Engineer: The target is the UPF0033 domain-containing protein.
Target sequence: MDCTQLRCPMPIVKLSRELKQMTTGQTLAVEASDPAFASDVRAWVRTMGYELLEFTEGPVKKAVIRKP
Starting binder design: SSNSDDEDLTAEEVQEAIDSMGDNNPGEPLSKVVRALIRNGLAKEFDKVVDEADKVADEQGLTDEEFEKEFAKVLRAYRGEIVEALAEKQKSS

This is the structural model for those sequences.
């Protein structure tokens, strides 16, 4: 899932939409470039109850999220 | 890990951010409001706004740009609920 052309908060919003359509145990990989994405996605998974399996820093950030 | 530079907006600041969002360019105020929702544990409020905007997007076939504007519009429609819920969360101890 490529969110590198989106600015916050839209990567968070877009991944929320996708996870609603997924089933328990499925994972979603998201790529984003916004500098606030690391902080925002970590807060979001905590608030919504999802699992953050992986996060990679860089010019393009990658998060792997699992639906519980 | 928190630090002193991680600023959470007050309910009043969130209200001002919502009021400053334009129909054509939601911009930075939108990110401030969403950040306040997710950082203060307002999962229900965030989820409701996403659901309503997504419903319109699905019905009308909105582009990413159009969806952002619709999301901001729905967020503004829930202004009272959001501000009230945030104020309540920030008063709790």
């Amino acid at each position: 899932m490529d969110c590198t052309q989106l600015r916050c908060p839209m990567p968070i919003v877009k991944l929320s939409r996708e996870l609603k359509q997924m089933t328990t145990g499925q994972t979603l990989a998201v790529e984003a470039s916004d500098p606030a994405f690391a902080s925002d996605v970590r807060a979001w998974v905590r608030t919504m109850g999802y699992e953050l399996l992986e996060f990679t820093e860089g010019p393009v950030k990658k998060a792997v999220i699992r639906k519980p | 890990s928190s630090n002193s530079d991680d600023e959470d907006l007050t309910a009043e600041e969130v209200q001002e951010a919502i009021d400053s969002m334009g129909d054509n360019n939601p911009g930075e105020p939108l990110s401030k409001v969403v950040r306040a929702l997710i950082r203060n544990g307002l999962a229900k409020e965030f989820d409701k706004v996403v659901d309503e905007a997504d419903k319109v997007a699905d019905e009308q076939g909105l582009t990413d740009e159009e969806f952002e504007k619709e999301f901001a519009k729905v967020l503004r429609a829930y202004r009272g609920e959001i501000v009230e819920a945030l104020a309540e969360k920030q008063k709790s101890s």
Every statement about structure or binding here comes from computed interface predictions, not from measurements. Does S31A/F46Y, with both sites on the binder's helix 2 and helix 3, compromise binding relative to the incumbent?

Analyst: No, it is a predicted improvement, and S31A/F46Y becomes the incumbent. F46 packs against the target's V13, S16 and W44. Y46 stays on S16 and W44, adds M48 and hydrogen-bonds to S16, though it gives up V13. S31 only grazes the target's C8 and P9, while A31 settles against P9. Tyrosine's hydroxyl probably helps by giving an aromatic ring something polar to offer S16, but the two replacements arrive together, so neither earns sole credit.

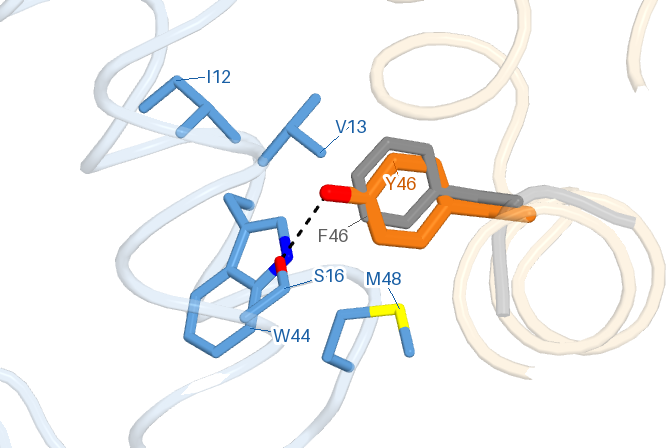
Close-up of F46Y, old side chain gray and new one orange, with target residues I12, V13, S16, W44 and M48 in blue. Each close-up shows one of several predicted models, with close polar atoms joined by dashes; the discussion ignores those that don't recur across predictions.

Engineer: Next round, on helix 3. I was wondering whether you might tell me if D51S/A57R makes this binder a weaker binder of the target.

Analyst: Yes, a weaker binder by prediction, so the incumbent stays. D51 forms a salt bridge with the target's K20, and S51 keeps only a hydrogen bond to it. A57 has slight contact with the target's R17; R57 packs on R17 but brings a second positive charge close to it. That like charge may well cost something, as may the lost salt bridge, and this round can't separate them.

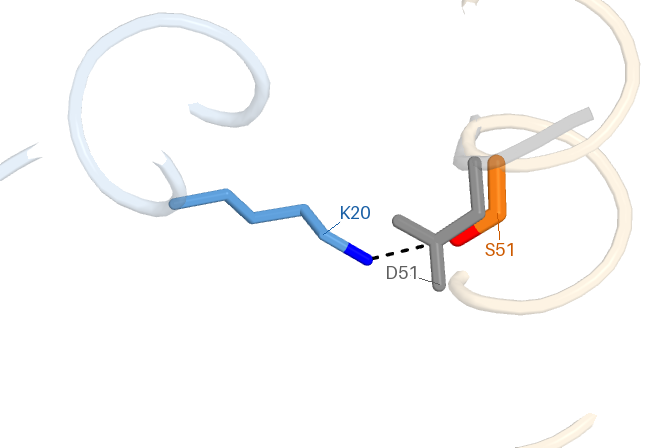
Close-up of D51S, with target residue K20.

Engineer: Assume F67L/R76K were introduced on helix 4. Is binding to the target predicted to drop?

Analyst: No, it is predicted to stay level, and the replacements are not carried forward. F67 lies against the target's M10, V13 and R17; L67 keeps M10 and R17 but loses V13. Position 76 has no steady contact with either side chain. Nearby, Y46 gains a hydrogen bond to the backbone of the target's I12, while A31 loses its packing on P9. Leucine is still greasy, which may be why the smaller side chain is tolerated.

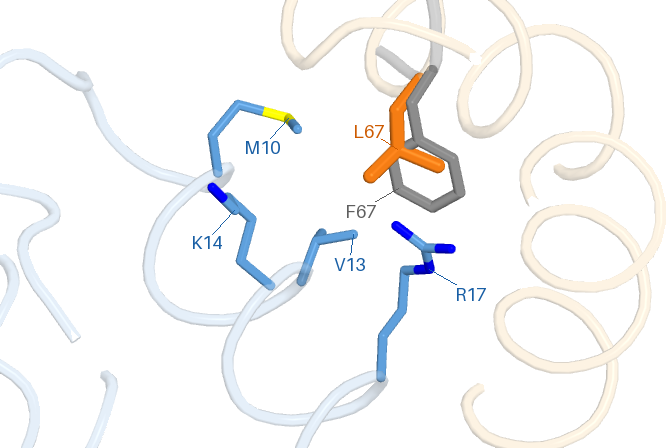
Close-up of F67L, with target residues M10, V13, K14 and R17.

Engineer: Does S2N, in the loop at the binder's start, compromise binding relative to the incumbent?

Analyst: No, the prediction is a match, and the incumbent is unchanged. Neither S2 nor N2 has a steady contact with the target. With one small polar residue replacing another away from the interface, little change is unsurprising.

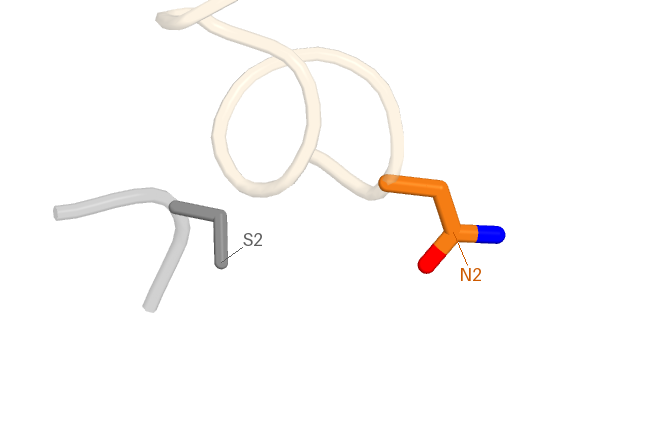
Close-up of S2N, with the old binder laid onto the new pose and no target residue close enough to be drawn.

Engineer: I was wondering whether you might tell me if D54S, on helix 3, makes this a weaker binder.

Analyst: Not weaker, just equivalent by prediction, so the incumbent stays. D54 packs on the target's R17 and forms a salt bridge with it. S54 still packs there but has no charge to pair. The salt bridge looks dispensable at this position, at least in this background.

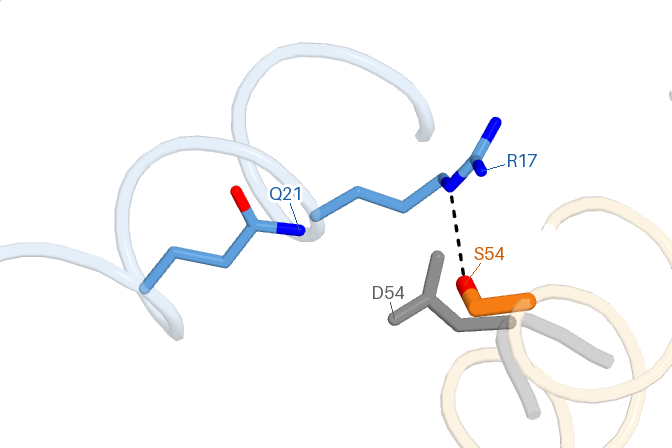
Close-up of D54S, with target residues R17 and Q21.

Engineer: Assume D54S comes with F71L, on helix 4. Is binding predicted to drop?

Analyst: No, it is predicted to hold level, and again nothing is carried forward. S54 now hydrogen-bonds to the target's R17 as well as packing on it, and L71 rests on V13 just as F71 does. The neighbors shift: V50 trades K20 for V13, and D51 loses its salt bridge with K20. Leucine's oily side chain probably serves V13 adequately.

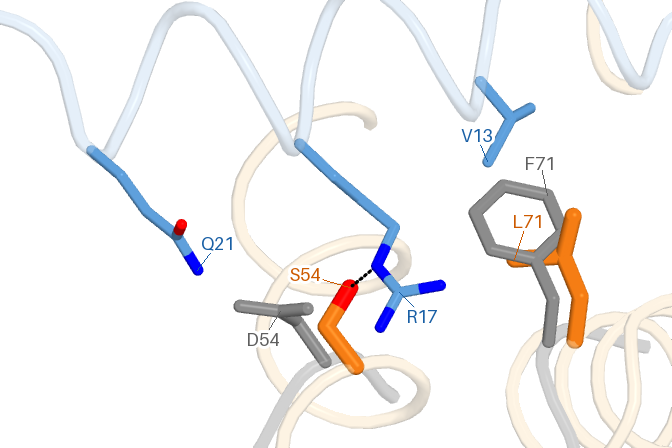
Close-up of D54S and F71L, with target residues V13, R17 and Q21.

Engineer: Does I38L/F67L, on helices 2 and 4, compromise binding relative to the incumbent?

Analyst: No, it is a predicted improvement, and both replacements are carried forward. L38 does what I38 does: it packs on the target's A43 and W44, and its backbone hydrogen-bonds to T47. L67 again holds M10 and R17 without V13, and Y46 again reaches the backbone of I12. F67L with R76K only matches the incumbent, so I38L may matter here, but it is never tried alone and the contacts don't show what it adds.

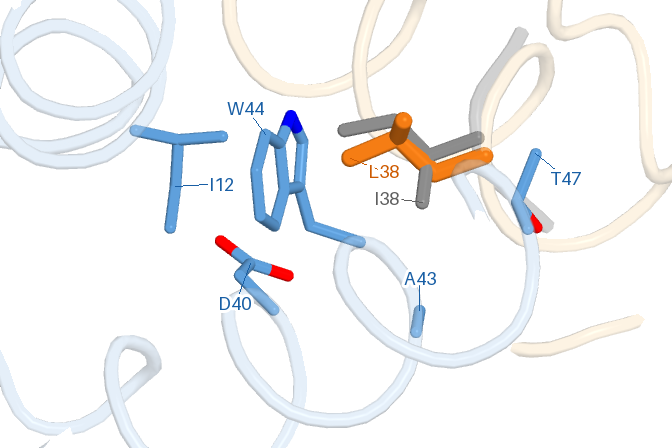
Close-up of I38L, with target residues I12, D40, A43, W44 and T47.

Engineer: I was wondering whether you might tell me if Q15R, on helix 1, makes this a weaker binder.

Analyst: Not weaker; the prediction is equivalence, and the incumbent stays. Neither Q15 nor R15 has a steady contact with the target, so the added positive charge probably has little there to act on.

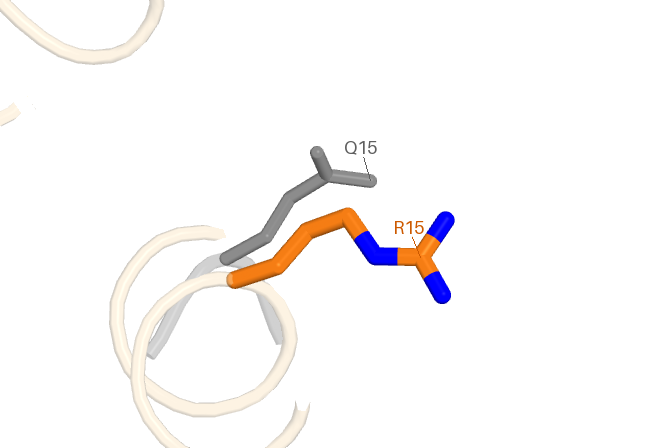
Close-up of Q15R, with no target residue close enough to be drawn.

Engineer: Assume E16R/A17I, on helix 1, were introduced along with D54S. Is binding predicted to drop?

Analyst: No, it is predicted to rise, and all three replacements join the incumbent. Positions 16 and 17 have no steady contact with the target before or after. S54 swaps the salt bridge with the target's R17 for a hydrogen bond and keeps its packing. D54S alone only matches an earlier incumbent, so the gain may involve the helix 1 pair, but the contacts don't explain it.

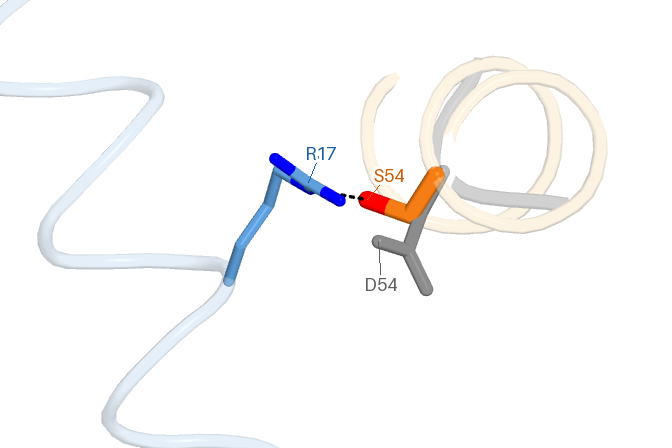
Close-up of D54S, with target residue R17.

Engineer: Does Y46F/D47E/F71L, spread over helices 3 and 4, compromise binding relative to the incumbent?

Analyst: Yes, badly, according to the prediction, and the incumbent stays. Y46 hydrogen-bonds to the target's S16 and the backbone of I12 and packs on S16, W44 and M48; F46 keeps only packing, on V13. E47 preserves the salt bridge with K20, and L71 still covers V13. Elsewhere, R35 loses its salt bridge with D40, and L38 its backbone hydrogen bond to T47. Losing tyrosine's hydroxyl is a likely contributor, though three replacements share the blame.

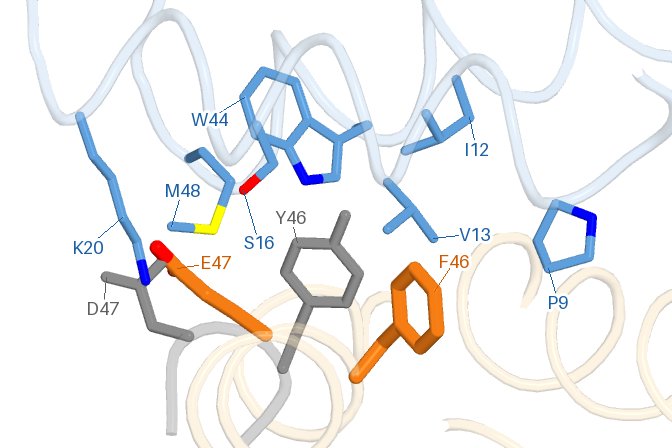
Close-up of Y46F and D47E, with target residues P9, I12, V13, S16, K20, W44 and M48.

Engineer: I was wondering whether you might tell me if F71L by itself makes this a weaker binder.

Analyst: Not weaker, just equivalent by prediction, so F71 remains. L71 packs on the target's V13 as F71 does and adds M10. In exchange, D47 loses M48, and V50 loses S16 and K20. Both side chains are large and oily, which probably explains why either will do.

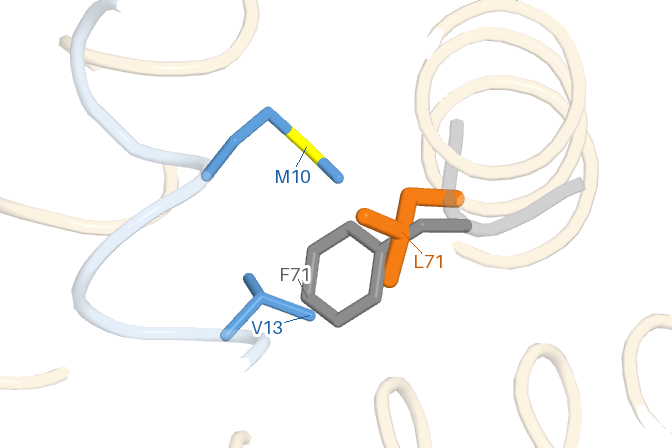
Close-up of F71L, with target residues M10 and V13.

Engineer: Assume R35D/L42N/D51S were introduced, touching helix 2, the loop after it and helix 3. Is binding predicted to drop?

Analyst: Yes, it is predicted to drop a long way, and the incumbent stays. R35 forms a salt bridge with the target's D40; D35 puts a like charge beside it instead. S51 again has only a hydrogen bond to K20 where D51 has a salt bridge, and position 42 grazes T47 either way. R39 also loses its hydrogen bond to S39. Repulsion between D35 and D40 is a plausible cause, but D51S could contribute too.

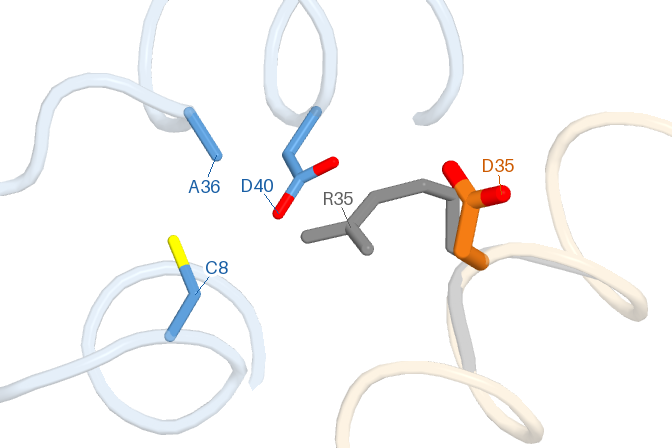
Close-up of R35D, with target residues C8, A36 and D40.

Engineer: Does A31M/R39E/F71V, on helices 2 and 4, compromise binding relative to the incumbent?

Analyst: Yes, it is predicted to, so nothing is carried forward. M31 packs on the target's C8 just as A31 does. R39 hydrogen-bonds to S39, whereas E39 merely brushes A43 and R46. V71 has only slight contact with V13, and V50 loses S16 and K20. Valine is smaller than phenylalanine or leucine, which may leave V13 poorly covered, but the round doesn't isolate that from R39E.

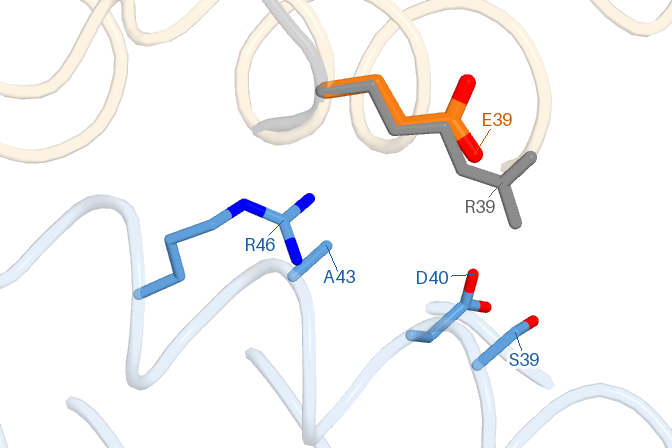
Close-up of R39E, with target residues S39, D40, A43 and R46.

Engineer: I was wondering whether you might tell me if V34M/R35N/R39F, all on helix 2, makes this a weaker binder.

Analyst: Yes, a weaker binder by prediction, and the incumbent stays. V34 packs on the target's P9, which M34 hardly meets. N35 keeps a hydrogen bond to D40 but not the salt bridge R35 makes. F39 packs on A43 and gives up the hydrogen bond to S39. Y46 also loses its hydrogen bonds to S16 and I12. Asparagine's lack of charge opposite D40 probably hurts, though the three replacements can't be untangled.

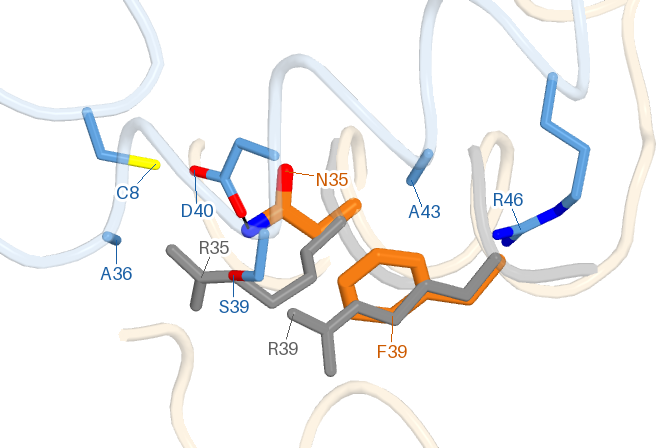
Close-up of R39F and R35N, with target residues C8, A36, S39, D40, A43 and R46.

Engineer: Assume D51Y were introduced on helix 3. Is binding predicted to drop?

Analyst: Yes, it is predicted to drop, and D51 stays. D51 forms a salt bridge with the target's K20; Y51 has no steady contact at all, and V50 loses its packing on K20 too. This is a single replacement, so the loss belongs to it, and the likely reason is that tyrosine lacks the negative charge K20 can pair with.

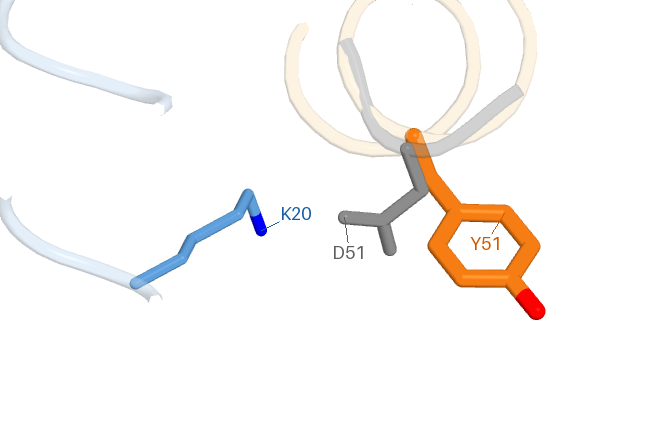
Close-up of D51Y, with target residue K20.

Engineer: Does G27E/D64P, in a loop and on helix 4, compromise binding relative to the incumbent?

Analyst: Yes, by prediction, and the incumbent stays. E27 actually gains a salt bridge with the target's R7, where G27 only skims C8 and P9. But D64 packs on L6 and K14 and forms a salt bridge with K14, and P64 is left grazing L6 and M10. A31 and V50 lose packing as well. Proline can't replace aspartate's charge, which may outweigh what E27 gains.

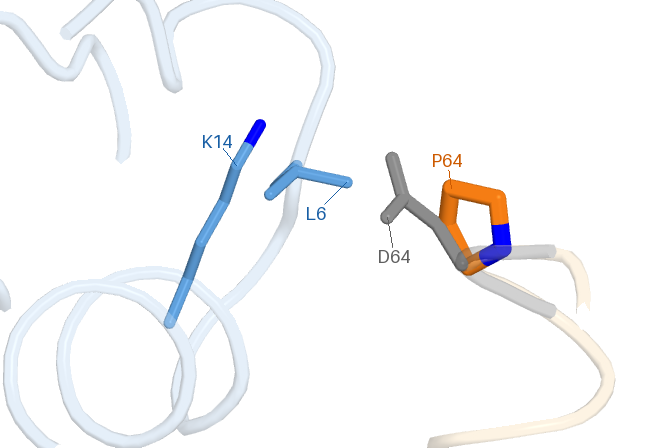
Close-up of D64P, with target residues L6 and K14.

Engineer: I was wondering whether you might tell me if Y46R, on helix 3, makes this a weaker binder.

Analyst: Yes, a far weaker binder by prediction, so Y46 stays. R46 still packs on the target's W44 but loses S16, M48 and both hydrogen bonds. L38 also loses A43 and its backbone hydrogen bond to T47, and R39 loses S39. With no other replacement involved, position 46 clearly matters to the prediction; arginine is probably a poor substitute for an aromatic ring here.

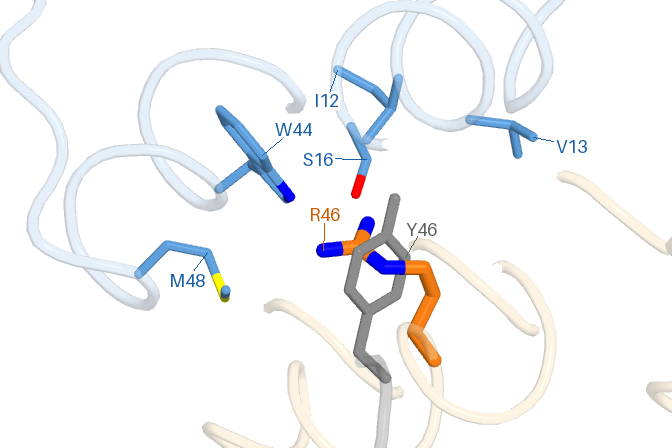
Close-up of Y46R, with target residues I12, V13, S16, W44 and M48.

Engineer: Assume S93Q were introduced at the binder's far end. Is binding predicted to drop?

Analyst: No, it is predicted to rise, and S93Q is carried forward. Neither S93 nor Q93 has a steady contact with the target, so the contacts offer no explanation, and the gain deserves caution.

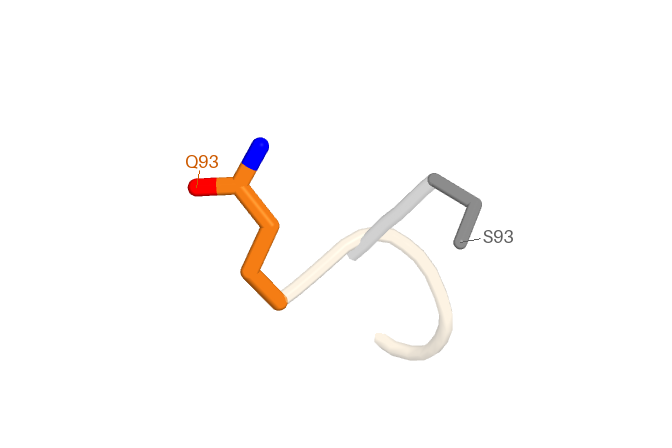
Close-up of S93Q, with the old binder laid onto the new pose and no target residue close enough to be drawn.

Engineer: Does R39V/Y46F, on helices 2 and 3, compromise binding relative to the incumbent?

Analyst: Yes, it is predicted to, and the incumbent stays. V39 barely meets the target's A43 and has no hydrogen bond to S39. F46 packs on I12, V13 and W44 but loses both of tyrosine's hydrogen bonds, and L38 loses its backbone hydrogen bond to T47. The missing hydroxyl is again a reasonable suspect, with R39V as a possible accomplice.

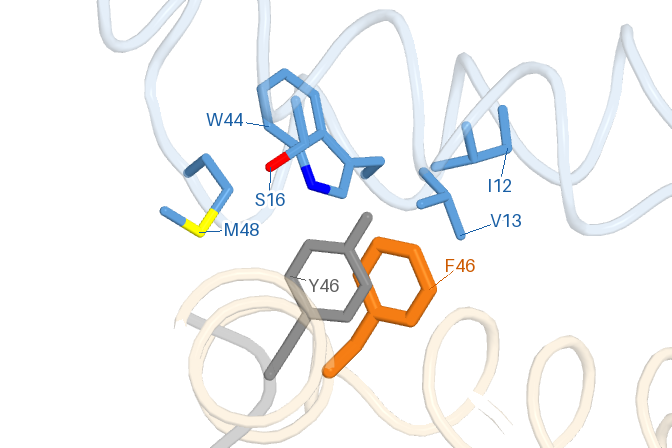
Close-up of Y46F, with target residues I12, V13, S16, W44 and M48.

Engineer: Which design stands as the overall best?

Analyst: The incumbent after S93Q, which carries E16R, A17I, S31A, I38L, F46Y, D54S, F67L and S93Q. It is predicted to bind far better than the start.
Final design: SSNSDDEDLTAEEVQRIIDSMGDNNPGEPLAKVVRALLRNGLAKEYDKVVDEASKVADEQGLTDEELEKEFAKVLRAYRGEIVEALAEKQKSQ

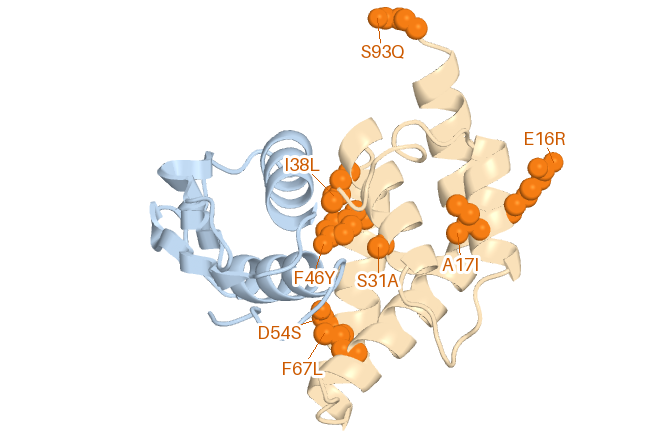
The whole final complex, target pale blue and binder pale orange, with the side chains that differ from the start as orange spheres.

Engineer: So what does this target want from a binder?

Analyst: The predictions favor an oily core ringed by matched charges. At the center, position 46 wants an aromatic ring with a hydroxyl: tyrosine meets S16, W44, M48 and the backbone of I12. Arginine there is heavily penalized on its own, and both returns to phenylalanine lose, though in company. Around it, leucine suits 38 and 67, and 71 accepts phenylalanine or leucine; valine at 71 appears only in a losing combination. L30 and V34 cover P9.

For charge, keep an acid at 51 facing K20. Tyrosine fails there alone, and serine appears only in losing combinations. D47 also pairs with K20, and D64 with K14. Arginine at 35 suits D40, and arginine at 39 reaches S39; every substitute tried at either position sits in a losing combination, so that support is less direct. Not every salt bridge is essential, since serine at 54 is tolerated beside R17.

Avoid negative charge near D40 and, more tentatively, extra positive charge near R17. Treat the gains that come with replacements at 16, 17 and 93 as unexplained, because those residues don't steadily touch the target.